The target is a globin from Alphaproteobacteria.

Target sequence: MDGALIEETFELAAELCEDLTPLVYARLFARHPDMEALFCMDPDQQVRGEMLSQVIRAMLDFVGNRQYGANLILSESMNHEGYGVSPAVFGTFFGVVAETLRDVLGQAWTPGIAGAWRELLEALEACVVDPTRS

Starting nanobody binder, numbered sequentially along the chain: QVQLQESGGGLVQAGGSLRLSCAASGIFKDVIFAAWYRQTPGKQRERIAIIFIFIGKKYVDSVKGRFTISRDDAKNTMYLQMNSLIPEDTAVYYCNLLNISGFKLRKFWGRGTQVTVSS

A model of the two together, with the target as the first chain:
Amino acid sequence: MDGALIEETFELAAELCEDLTPLVYARLFARHPDMEALFCMDPDQQVRGEMLSQVIRAMLDFVGNRQYGANLILSESMNHEGYGVSPAVFGTFFGVVAETLRDVLGQAWTPGIAGAWRELLEALEACVVDPTRS
Amino acid sequence: QVQLQESGGGLVQAGGSLRLSCAASGIFKDVIFAAWYRQTPGKQRERIAIIFIFIGKKYVDSVKGRFTISRDDAKNTMYLQMNSLIPEDTAVYYCNLLNISGFKLRKFWGRGTQVTVSS
Repeated sequence: MDGALIEETFELAAELCEDLTPLVYARLFARHPDMEALFCMDPDQQVRGEMLSQVIRAMLDFVGNRQYGANLILSESMNHEGYGVSPAVFGTFFGVVAETLRDVLGQAWTPGIAGAWRELLEALEACVVDPTRS
Repeated sequence: QVQLQESGGGLVQAGGSLRLSCAASGIFKDVIFAAWYRQTPGKQRERIAIIFIFIGKKYVDSVKGRFTISRDDAKNTMYLQMNSLIPEDTAVYYCNLLNISGFKLRKFWGRGTQVTVSS
């Protein structure tokens, strides 16, 4: 997995966008309208900000510490259950962040970056998704 | 809210060394990357060194081997050690960081510190 391309994505996004947070949550709520209700009891938007911070931190830790990233992802998922967000829903954030970054980067979202993100998302899903059939 | 303050600039003879500091008022554990830029008169700012949280450090060729970026998370401070200085290093040096804290993924800039290298 090309971790340098993942970190360069954030560097490029920072040149093109001052604040990713509203873009990420607009996309999240458009995709999962039921999640907006989970934040209606969050008057200072603390849960919203904390979740995004932990998602991005988990991605970067996974990229940097490949052999230990799965344990970090599981730990962050358990922290979010205290906010009423299941591990499977927490994992959905990874895709939403990637899609938001793709839109921000536009033409800077090269085939190399797209491939690196696809591989990262597949690996992250393996760490978070509940395999039960119900 | 993050505020950045650079220090350590000044006048130095060619061949000398300086250590710049960038003190942040925010929590450094939430920083995705921190970087040093410089600006010479009549030119745009140039990123010369960057430190990412996990994959390491990168430098432009003109400073490779002479400058070292580092961070001290306990002090919320980033450093630039500048060795073997040459007159072409004369510039205003700025620190920059990308922080994720609370609701924001935001870039912050310091006010800059002047470095002047005399021959």

All structures and binding effects here are computed, not measured.

Q: The binder's Gly56 (CDR2) has no steady contact. Its Phe103 (CDR3) lies against target residues including Gln45 and Gly49, with a backbone hydrogen bond to Thr21. Is G56R with F103G predicted to out-bind the starting design?

A: Yes, and this candidate becomes the reference, the design to beat. Arg56 forms a salt bridge with the target's Glu7, while Gly103 makes backbone hydrogen bonds to its Leu20, Gly49 and Ser53. Shedding the ring may let the loop settle closer, though either mutation could explain the gain.

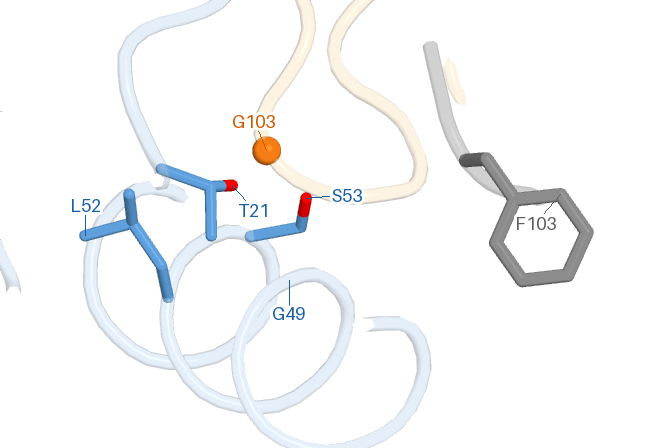
F103G near the target's Thr21, Gly49 and Ser53, with the old side chain gray, the new residue orange and target residues blue. Dashes in these pictures mark polar contacts in a single prediction; the text counts only contacts that most of the models share.

Q: The binder's Gly103 holds those bonds, and Lys104 rests on the target's Asp19. Does G103L with K104N help or harm predicted binding?

A: It harms, so the reference stays. Both new residues only graze the target. Leucine may push the backbone out of bonding range, and asparagine gives up a positive charge beside an acid.

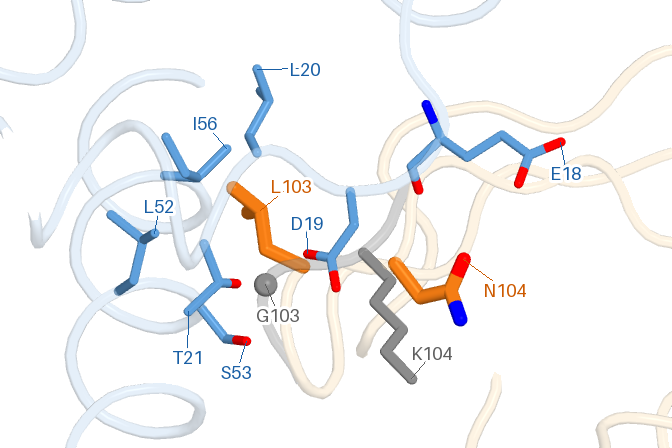
G103L and K104N near the target's Glu18, Asp19, Thr21 and Ser53.

Q: The binder's Phe52 touches the target's Glu7, Phe54 covers Leu60, Asp61 and Gly64, and Gly103 keeps its backbone bonds. Suppose F52Y, F54G and G103F are introduced. What happens to modelled binding?

A: It weakens, and all three are dropped. Tyr52 adds a hydrogen bond to the target's Glu11, but Gly54 makes little contact and Phe103 trades glycine's bonds for one to Thr21. Bulk at 103 again looks a plausible culprit.

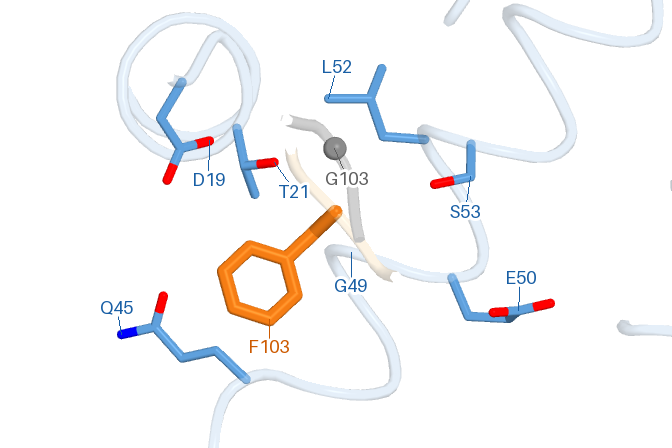
G103F near the target's Thr21, Gly49 and Ser53.

Q: The backbone of the binder's Gly102 hydrogen-bonds to the target's Thr21, Glu50 and Ser53. What's the predicted verdict on G102S?

A: Neutral, so glycine stays. Ser102 keeps the bonds to Thr21 and Ser53, though not Glu50. A small side chain apparently fits without adding anything.

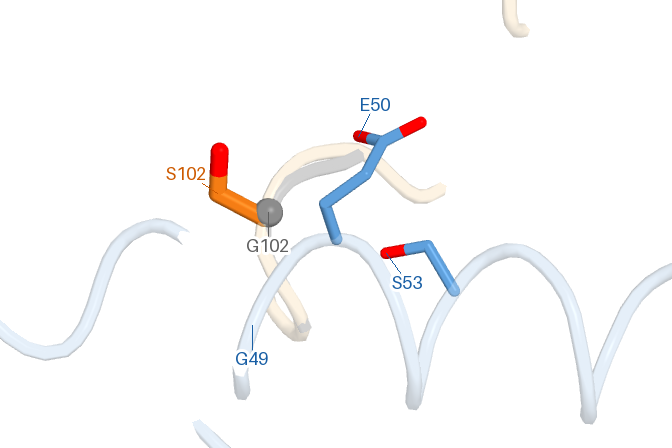
G102S near the target's Gly49, Glu50 and Ser53.

Q: The binder's Phe54 covers the target's Leu60, Asp61 and Gly64, while Leu105 sits against Ala13, Ala14 and Leu20. Does computed binding rise after F54A with L105F?

A: Yes, and this becomes the reference. Phe105 keeps leucine's contacts and reaches the target's Phe10, perhaps filling that hydrophobic patch better. Ala54 touches only Gly64, but the binder's Ile53 now meets the target's Leu60, and its Lys58 pairs with Glu11. Neither mutation can be credited alone.

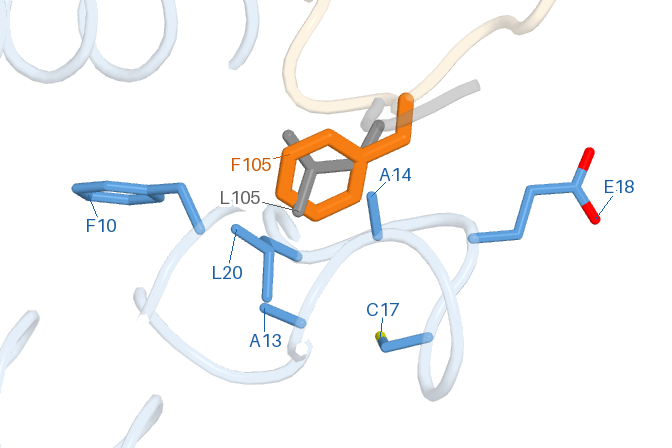
L105F near the target's Phe10, Ala13, Ala14 and Leu20.

Q: The binder's Ile53 contacts the target's Arg57 and Leu60, with a backbone hydrogen bond to Arg66. True or false: I53K boosts predicted affinity.

A: True, and it joins the reference. Lys53 gives up those contacts and lies against the target's Asp61. Opposite charges may help, but no salt bridge appears, so the contacts explain the gain poorly.

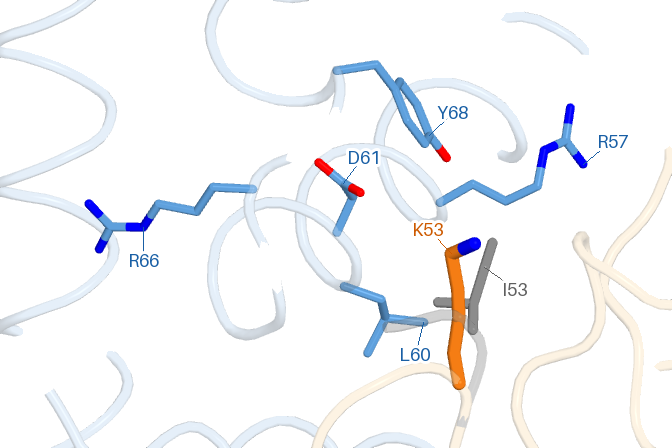
I53K near the target's Arg57, Leu60 and Asp61.

Q: The binder's Gly102 bonds through its backbone, and Phe105 covers the target's Phe10, Ala13, Ala14 and Leu20. Can G102L with F105Y out-bind the reference in the model?

A: No, it falls far short and is discarded. Leu102 touches the target's Gln46 and Glu50 but loses the Glu50 bond. Tyr105 hydrogen-bonds to the backbone of Phe10 instead of packing against that residue. Crowding at 102 or a hydroxyl in a greasy patch could be responsible.

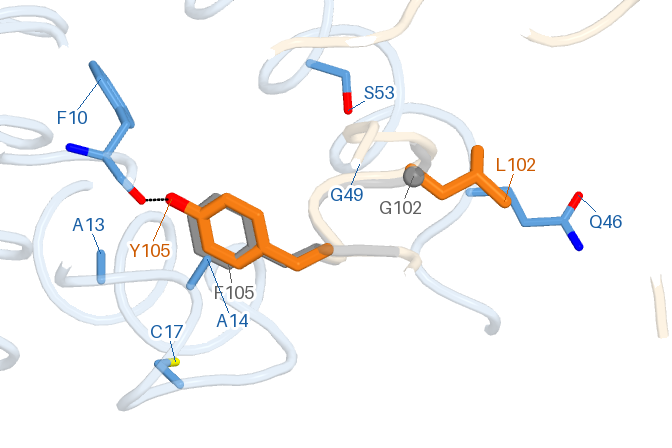
F105Y and G102L near the target's Phe10, Ala14, Gln46 and Ser53.

Q: The binder's Ile100 nestles against the target's Ser53 and Ile56, its backbone bonded to Arg57. Is I100L expected to help or harm binding?

A: It harms, and the reference stands. Leu100 keeps the same partners, and the binder's Asp30 gains a salt bridge to Arg57. However, the binder's Phe105 loses the target's Phe10, so the altered branching may shift the loop.

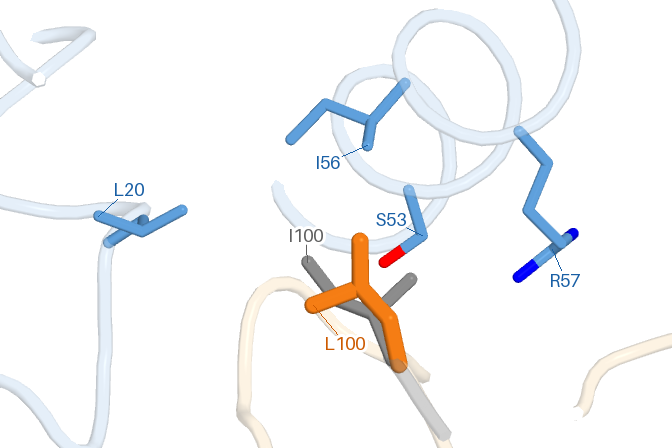
I100L near the target's Ser53, Ile56 and Arg57.

Q: The binder's Asp30 (CDR1) touches the target's Arg57, and Phe105 occupies the hydrophobic patch. Suppose D30F and F105V are introduced. What is predicted for binding?

A: It weakens sharply, and neither is kept. Phe30 finds no stable partner, while Val105 loses the target's Ala13 and a backbone hydrogen bond to Glu18. Removing an acid beside arginine and underfilling the patch may both hurt.

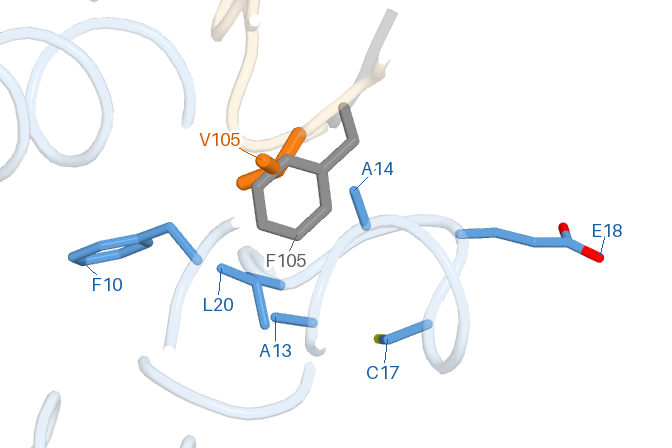
F105V near the target's Phe10, Ala13, Ala14 and Leu20.

Q: The binder's Ser101 only brushes the target's Glu50 and Ser53. What's the computed verdict on S101I?

A: Unfavorable, so serine stays. Ile101 merely skims the target's Ser53 and Arg57. The contacts reveal little, though a greasy side chain may suit these polar surroundings poorly.

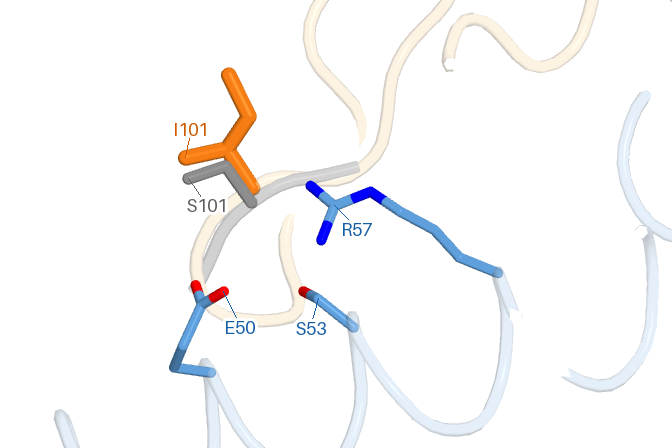
S101I near the target's Glu50, Ser53 and Arg57.

Q: The binder's Gly102 still bonds to the target's Thr21, Glu50 and Ser53, and Phe105 still spans the patch from Phe10 to Leu20. Does predicted binding rise after G102Y with F105H?

A: No, it falls steeply, leaving the reference unchanged. Tyr102 touches the target's Gln46 but loses the Glu50 bond. His105 bonds to the backbone of Cys17 while letting go of Phe10 and Ala13. Bulk at 102 and polarity at 105 are again suspects, and again inseparable.

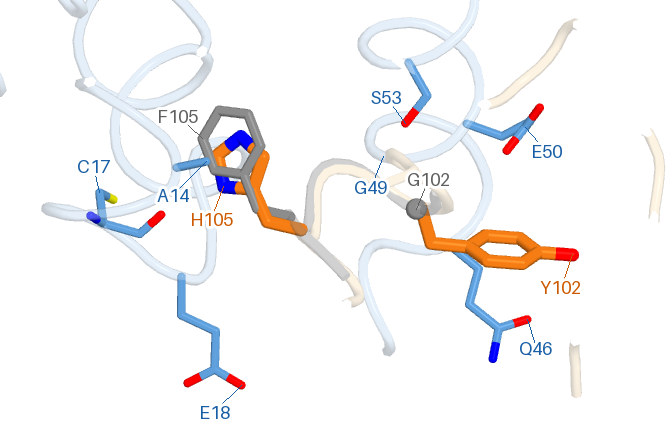
F105H and G102Y near the target's Ala14, Cys17, Gln46 and Glu50.

Q: The binder's Phe28 has no lasting contact, Phe52 lies on the target's Glu7 and Glu11, and Ile100 meets Ser53, Ile56 and Arg57. True or false: F28W, F52S and I100L together raise modelled affinity.

A: True, making this the reference. Ser52 hydrogen-bonds to the target's Glu7, Trp28 stays unengaged, and Leu100 keeps isoleucine's partners. As with I100L alone, the binder's Asp30 pairs with Arg57 and its Phe105 loses Phe10. Since I100L alone fares worse, the gain probably depends on its companions, perhaps serine's better match to an acidic surface.

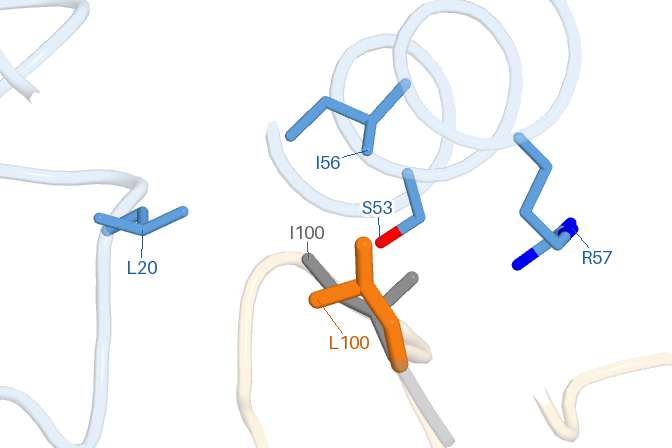
I100L near the target's Leu20, Ser53, Ile56 and Arg57.

Q: The binder's Lys58 forms a salt bridge with the target's Glu11, and Leu100 contacts Ser53 and Ile56. Is K58I with L100V predicted to out-bind the reference?

A: No, it falls short and is set aside. Val100 keeps those contacts and also leans on the target's Arg57, but Ile58 has no steady partner. The lost salt bridge is the likelier cause.

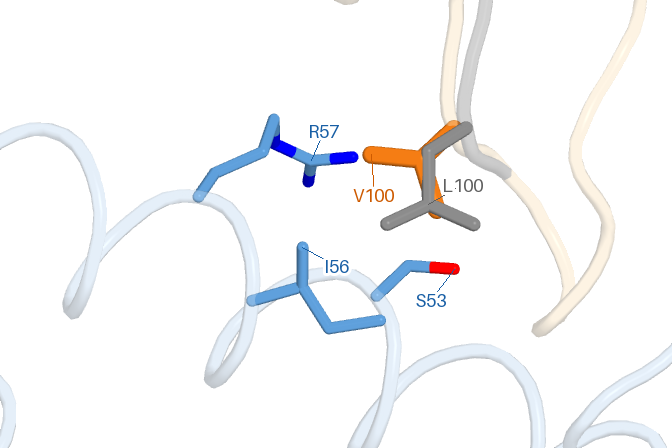
L100V near the target's Ser53, Ile56 and Arg57.

Q: The binder's Arg56 pairs with the target's Glu7, touches Gly3 and Ala4, and bonds to the backbone of Val63. Gly102 retains its backbone bonds. Does R56Y with G102L help or harm computed binding?

A: It harms, so the reference holds. Tyr56 rests on the target's Ala4 and Glu7 without either polar link. Leu102 keeps all of glycine's bonds here, which points toward the missing arginine without clearing leucine.

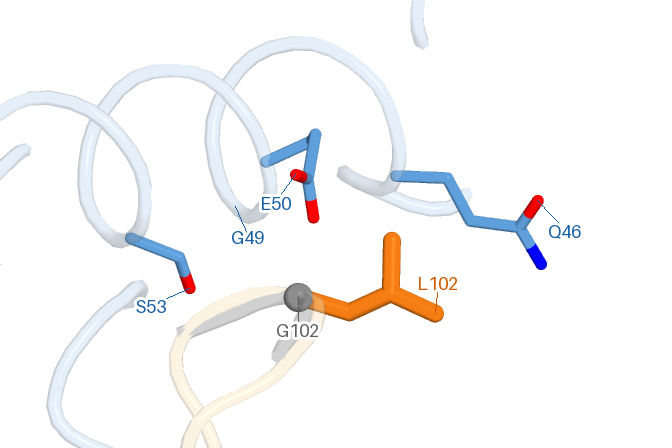
G102L near the target's Gln46, Glu50 and Ser53.

Q: The binder's Ser52 hydrogen-bonds to the target's Glu7, and Leu100 sits against Ser53 and Ile56. Suppose S52G and L100D are introduced. What happens to predicted binding?

A: It weakens greatly, and both are rejected. Gly52 hardly reaches Glu7, and the binder's Arg56 loses its salt bridge there. Asp100 bonds to the target's Ser53 but leaves Ile56 and Arg57. A charge probably substitutes poorly for hydrophobic packing, though both mutations may contribute.

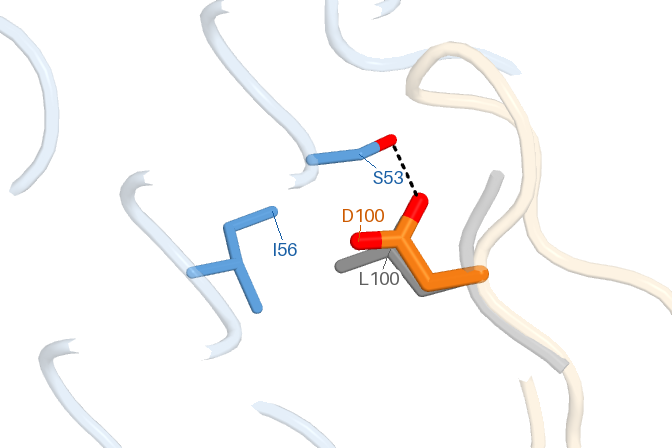
L100D near the target's Ser53 and Ile56.

The best design carries F28W, F52S, I53K, F54A, G56R, I100L, F103G and L105F, and is predicted to bind far better than the start.

Final sequence: QVQLQESGGGLVQAGGSLRLSCAASGIWKDVIFAAWYRQTPGKQRERIAIISKAIRKKYVDSVKGRFTISRDDAKNTMYLQMNSLIPEDTAVYYCNLLNLSGGKFRKFWGRGTQVTVSS

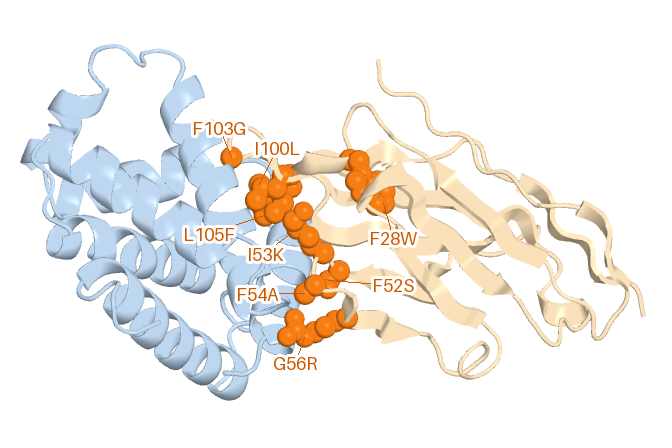
The final complex, with the target pale blue, the binder pale orange and side chains that differ from the start as orange spheres.

For this target, the predictions favor a CDR3 that bonds closely through its backbone, with glycine at 103 and glycine or serine at 102, facing the target's Leu20, Thr21, Gly49 and Ser53. They favor hydrophobic side chains on either side: isoleucine or leucine at 100, depending on context, against the target's Ile56, and phenylalanine at 105 against its Ala13, Ala14 and Leu20.

Elsewhere they favor complementary polar groups. The binder's Arg56 and Ser52 engage the target's Glu7, its Lys58 and Arg47 pair with Glu11, its Lys107 with Glu15, and its Asp30 with Arg57. Lysine also beats isoleucine at 53, for unclear reasons.

The predictions argue against bulk at 101 to 103, a charge at 100, a smaller or more polar residue at 105, and removing those paired charges, although most of these warnings come from mutations made in combination.